# A nanobody on the strands and loops of a GNAT acetyltransferase

The binder covers a patch of an acetyltransferase (GNAT) family protein from Ferrithrix thermotolerans. Two short strand segments and the turn between them offer aromatic and aliphatic side chains, flanked by a helix and a loop rich in charged residues.

Target sequence: MKVCPSCVGCENESQADLIEEFNPEFPPEFLPDLRREMRLELLRSRGGPELLEEIEHRNSTGTLSDGLFGFYWAYHMVPVGFVVGEFVKAGASCVVSELFVSEKYRRLGGGGDLLQAVIDLATAKGCKALEVSVLPGDRASKSIMESYGLKARAIVMQLLLS

Starting nanobody (VHH): QVQLQESGGGLVQPGGSLRLSCAASGDTSDIIVSGWYRQSPGKQRELVATIPDDPSIYHVYSVKGRFTISRENAKNAWYLQMNSLKPEDTGVYYCHAALRDGSESWGQGTQVTVSS

Numbering runs sequentially along each chain, without an antibody numbering scheme. Structures and outcomes alike are computed, and no assay stands behind them. Each variant is built on the best design so far, called the reference, and compared with it. All mutations are in the binder, and residues belong to the binder unless marked as the target's.

## CDR2 and CDR3 around the target's strands

The first variant is P52→T, in CDR2, where the proline rests against target V78. With this mutation applied, binding is presumably much reduced, and the starting design remains the reference. No reliable pose emerges. In this background, the loop may depend on proline's rigidity to hold its shape.

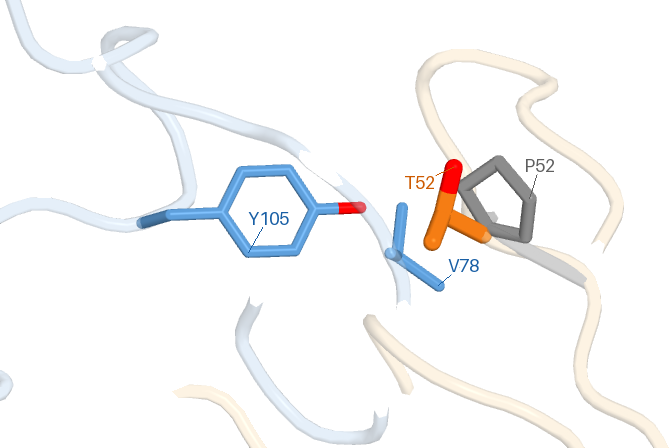
P52→T near target V78 and Y105, with the variant laid onto the earlier pose; the old side chain is gray, the new one orange and target residues blue. Here and below, any dashes link polar atoms that lie close in one sampled model; the text goes by what most predictions agree on, which may be fewer bonds.

In CDR3, A98→V enlarges an alanine that lies against target Y75 and H76. With valine in place, predicted binding is far weaker than for the reference, so the alanine stays. The complex cannot be modelled with confidence. A branched side chain may be hard to fit against the two rings with the surrounding loops as they are.

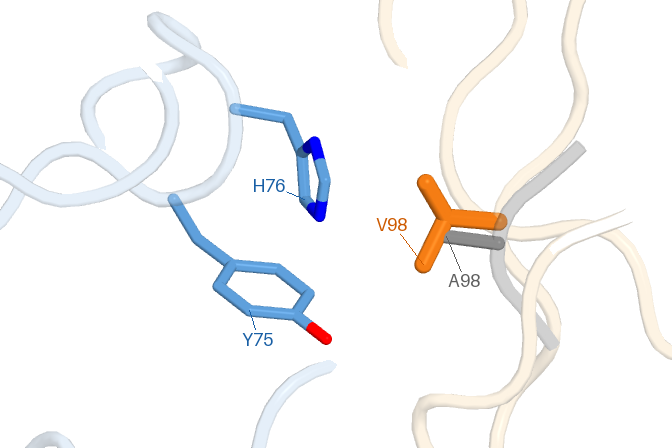
A98→V beside target Y75 and H76.

D53→Y alters a CDR2 residue whose backbone hydrogen-bonds to target K104. After this mutation, the binder is expected to hold on about as tightly as the reference does, and the reference is unchanged. The tyrosine finds no lasting contact, but neighbouring D54 gains a salt bridge to target K104, perhaps offsetting the lost bond.

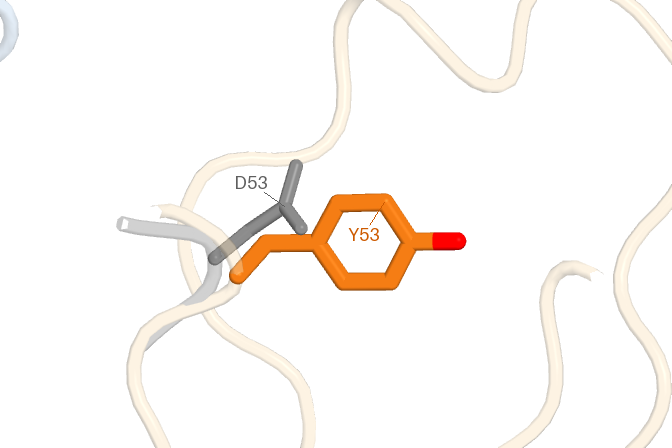
D53→Y, with no target residue close enough to draw.

The next variant combines H96→N, A98→N and E104→N in CDR3. H96 leans on target H76, A98 on target Y75 and H76, and E104 only grazes target S14, Q15 and H76. With all three applied, binding is presumably maintained, and none is carried forward. N98 both contacts and hydrogen-bonds to the two target rings, while N96 has no lasting contact and N104 just brushes target H76. I32 also loses target Y75, and V33 loses target V78. New polar bonds may be balancing lost packing.

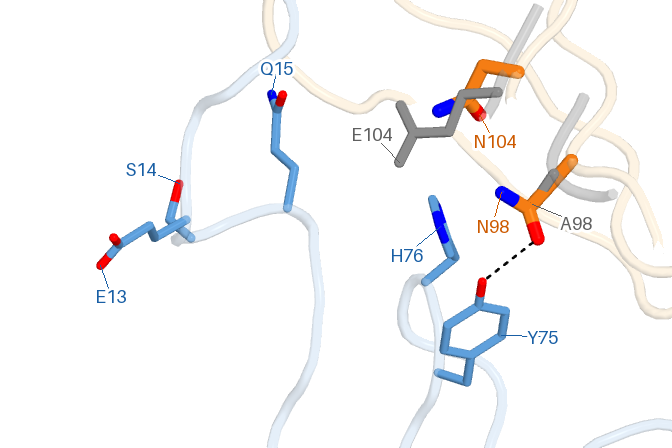
A98→N and E104→N with target E13, S14, Q15, Y75 and H76.

## The edge of the target's charged loop

D53→F again replaces the aspartate whose backbone bonds to target K104. With phenylalanine in place, computed binding is about the same as for the reference, which stands. The ring only skims target Y105, and R100 gains a salt bridge to target E103. Since both aromatic replacements are tolerated, this side chain probably contributes little here.

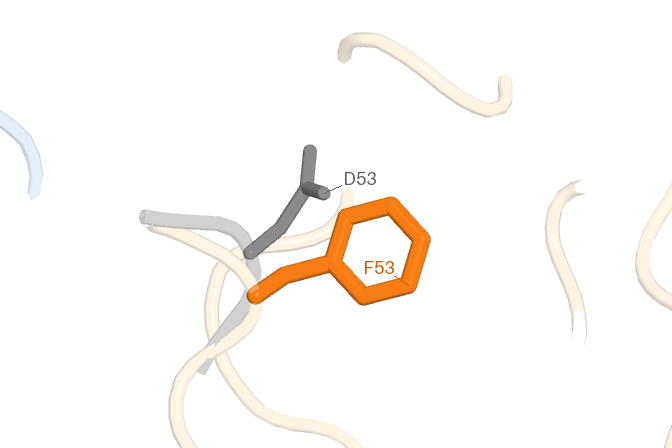
D53→F, with no target residue within drawing distance.

R100→F removes a CDR3 arginine that makes only glancing contact with target K104 and L108. After this mutation, the binder is predicted to hold on more loosely than the reference does, so arginine is kept. There is no dependable pose to inspect. The previous variant shows that R100 can reach target E103, a charge pairing that phenylalanine cannot offer and a possible reason for the loss.

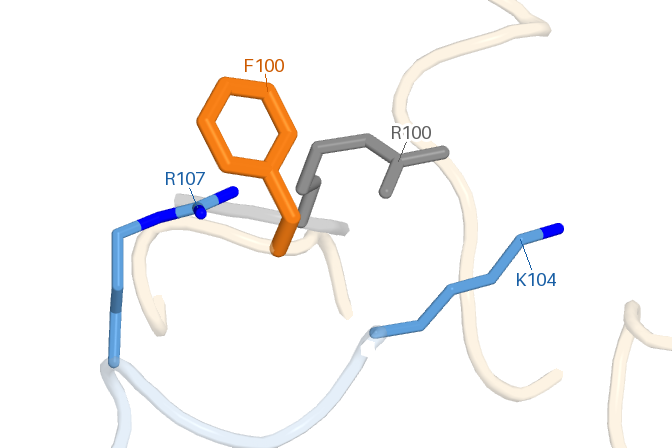
R100→F near target K104 and R107.

## The central patch and its neighbouring helix

I51→S changes a CDR2 residue with no consistent target contact. With serine applied, binding is presumably enhanced, and this variant becomes the reference. S51 itself hardly reaches target V78, but the pose shifts. Y58 now hydrogen-bonds to target E37 and S102 and rests against the latter, while D53 loses its backbone bond to target K104. The benefit is probably indirect, with the smaller residue letting CDR2 settle differently.

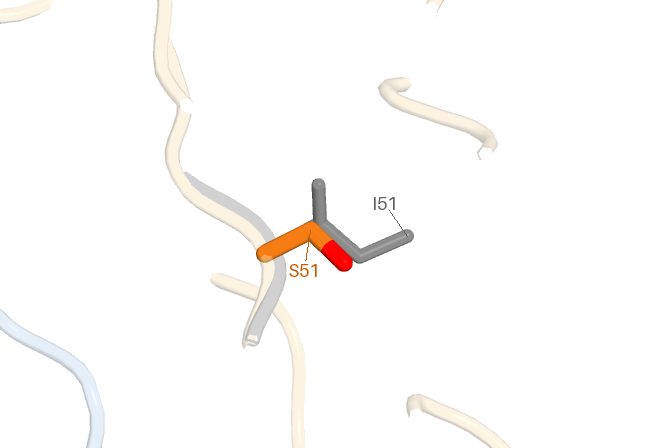
I51→S, with no target residue near enough to show.

V33→E, P52→F and Y58→V come together. V33, in CDR1, sits against target Y75, H76 and V78, and P52 against target V78. Y58 contacts target L34, S102 and Y105 and hydrogen-bonds to target E37 and S102. With these mutations in place, predicted binding is far weaker than for the reference, and all are discarded. No trustworthy pose results. Burying a charge, crowding position 52 and removing the tyrosine's bonds are all plausible causes that this variant cannot separate.

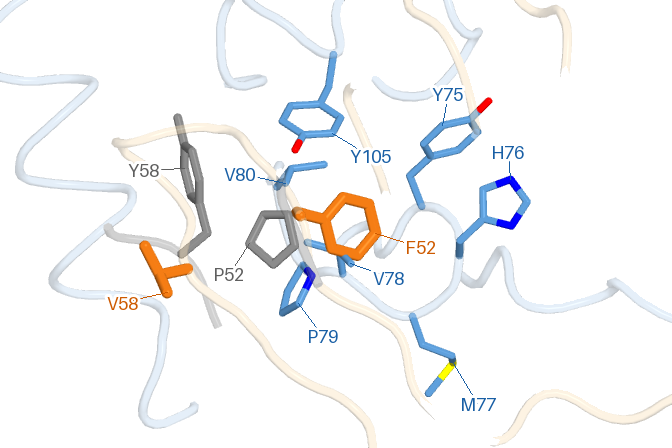
Y58→V and P52→F laid onto the earlier pose, with target Y75, H76, M77, V78, P79, V80 and Y105.

A98→V is now tested alongside S51, where the alanine only brushes target Y75 and H76. After this mutation, the modelled binder holds on more loosely than the reference does, so it is not adopted. Valine does pack against both rings, but T50 and H96 lose their packing on target H76, and E104 loses its hydrogen bond to it. In this setting, the added bulk seems to cost its neighbours more than it gains.

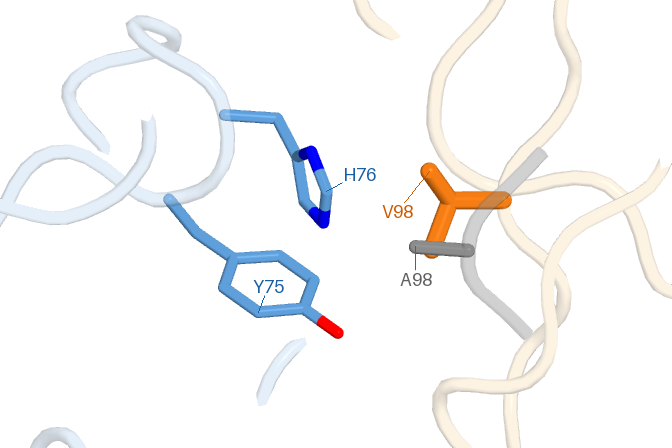
A98→V in the S51 background, beside target Y75 and H76.

S51→P replaces the serine that lies just within reach of target V78. With proline applied, binding is presumably much reduced, and serine is retained. The binder has no convincing placement. Proline restricts the backbone and lacks an amide hydrogen, so it may distort the start of CDR2.

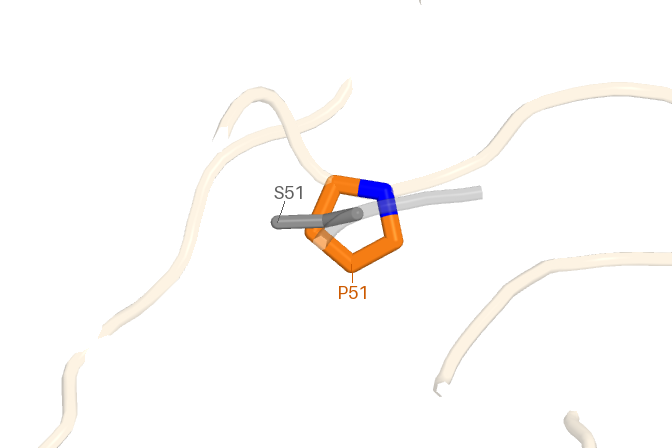
S51→P laid onto the earlier pose, with no target residue close enough to draw.

## CDR1 and CDR3 at the target's aromatic rings

I32→Y changes a CDR1 residue that nestles against target Y75 and Y105, with a backbone hydrogen bond to the latter. With tyrosine in place, binding is computed to be far weaker than for the reference, which is kept. The pose becomes uncertain. A large, rigid ring probably does not fit where isoleucine does, and could pull the backbone bond out of line.

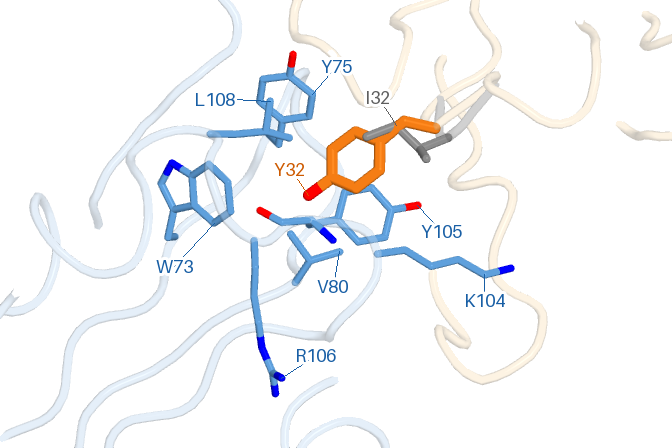
I32→Y laid onto the earlier pose, among target W73, Y75, V80, K104, Y105, R106 and L108.

Another CDR3 variant joins A98→V, L99→F and D101→G. A98 lightly touches target Y75 and H76, L99 has no persistent contact, and D101 grazes target L108. After these mutations, the binder is predicted to hold on more tightly than the reference does, and all three pass into the new reference. The pose shifts, V98 packs against both rings, and R100 forms a salt bridge with target E103. F99 still has no stable contact, and G101 remains marginal. I32 loses target Y75, while H96 and E104 lose their interactions with target H76.

Valine alone was unfavourable, so the gain appears to need one or both of its companions. Glycine's flexibility, or the removal of a negative charge next to R100, could help, but neither idea is tested separately.

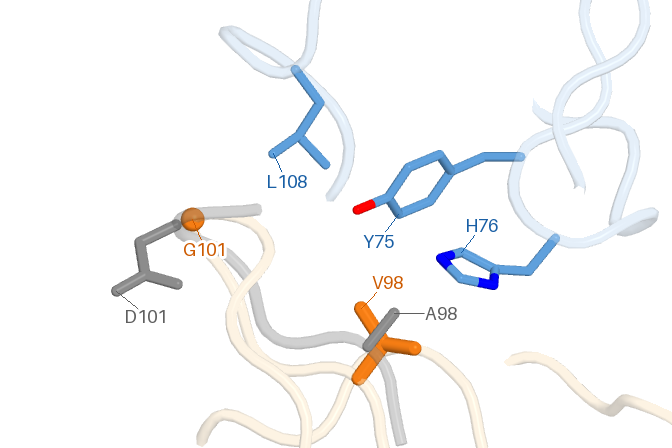
A98→V and D101→G with target Y75, H76 and L108.

## CDR2 between strand and helix

P52→T is tried on this new reference, where proline still contacts target V78. With threonine applied, binding is presumably enhanced, and the variant becomes the reference. T52 reaches both target V78 and Y105, and the pose moves again. I32 gains packing on target K104, and V33 on target Y75. D53 trades a salt bridge with target K104 for a backbone hydrogen bond, while Y58 loses its bonds to target E37 and S102. The same mutation was very unfavourable in the starting design, so the intervening changes probably allow a loop arrangement that suits threonine.

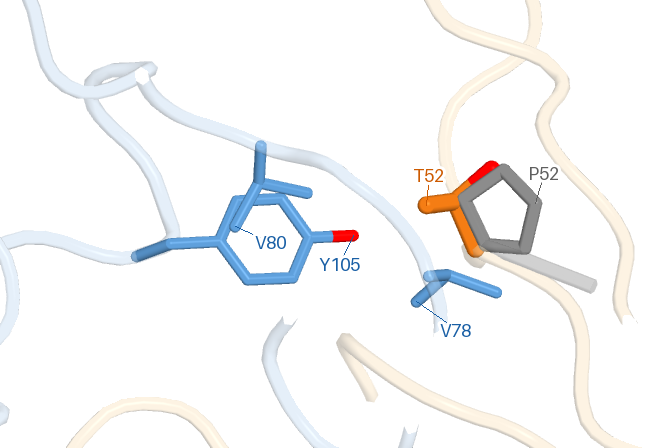
P52→T beside target V78, V80 and Y105.

I57→K puts a charge on a CDR2 position that rests against target L34, in the helix. With lysine in place, expected binding is far weaker than for the reference, so isoleucine stays. K57 does form a salt bridge with target E37. In the shifted pose, D53 also pairs with target K104 and V33 gains target V78. However, V33 loses target Y75, and T50 loses both its packing and its hydrogen bond at target H76. Exposed salt bridges apparently cannot repay the loss of these central contacts.

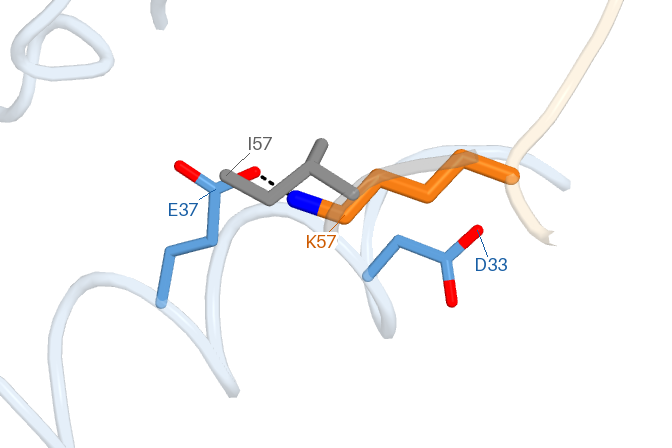
I57→K near target D33 and E37, with the old binder laid onto the new pose.

T52→V swaps a hydroxyl for a methyl group on the residue touching target V78 and Y105. After this mutation, the binder is predicted to hold on much more loosely than the reference does, and threonine is retained. Valine keeps only target V78. H59 gains contact there too, but loses target L34 and its hydrogen bond to target D33, while T50 stops packing on target H76. Because the two side chains are so similar in shape, the hydroxyl may help organize this version of the loop, although it shows no hydrogen bond to the target.

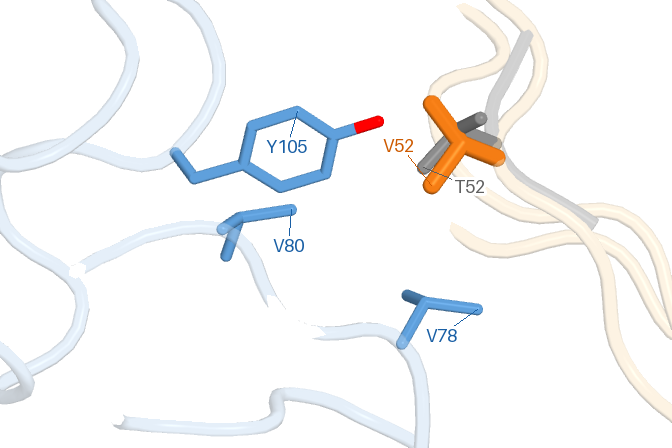
T52→V beside target V78, V80 and Y105.

I57→R, V98→N and G101→R are made together. I57 lies against target L34, V98 against target Y75 and H76, and G101 at the fringe of target L108. With these applied, binding is presumably much reduced, and the reference stands. No pose is predicted with confidence. A positive charge at 57 would echo the lysine result, but the CDR3 mutations may also contribute.

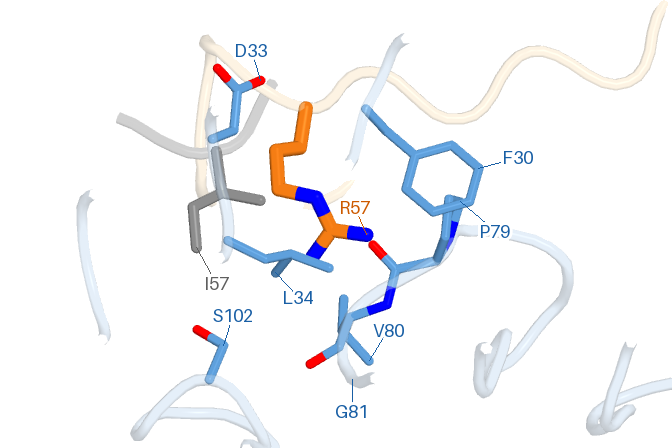
I57→R laid onto the earlier pose, with target F30, D33, L34, P79, V80, G81 and S102.

## What the target asks of a binder

The best design carries I51→S, P52→T, A98→V, L99→F and D101→G. Its modelled interface is confident, and its predicted binding is far better than that of the start.

Final sequence: QVQLQESGGGLVQPGGSLRLSCAASGDTSDIIVSGWYRQSPGKQRELVATSTDDPSIYHVYSVKGRFTISRENAKNAWYLQMNSLKPEDTGVYYCHAVFRGGSESWGQGTQVTVSS

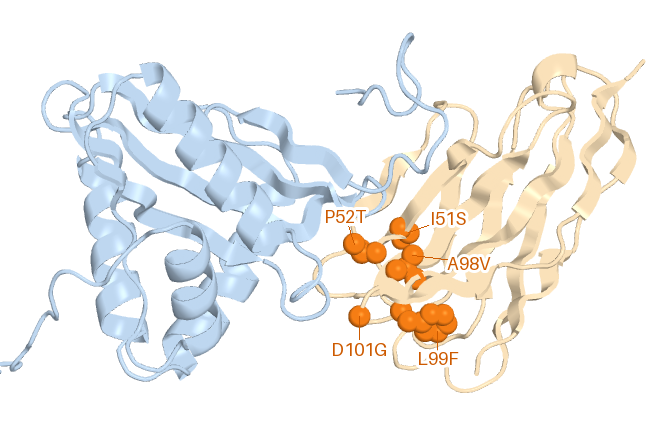
The whole final complex, with the target pale blue, the binder pale orange and side chains that differ from the start as orange spheres.

The predictions favor compact side chains over the target's Y75 to P79 stretch. V33 and V98 cover target Y75 and H76, T50 bonds to the backbone of target H76, and framework L47 and Y61 cover target M77. Along the helix, nonpolar I57 meets target L34, while H59 packs on target F30, L34 and P79 and hydrogen-bonds to target D33. At the charged loop, I32 and D53 bond through their backbones to target Y105 and K104 respectively, and R100 pairs with target E103.

The predictions also favor serine at 51, whereas 53 tolerates aromatic rings in the starting design. Threonine at 52 and valine at 98 help only in the right company, so they are best kept with the other accepted mutations. The changes to avoid, by these predictions, are a bulky ring at 32, proline at 51, valine at 52, phenylalanine at 100, and a positive charge at 57 that gains a salt bridge at the expense of central packing.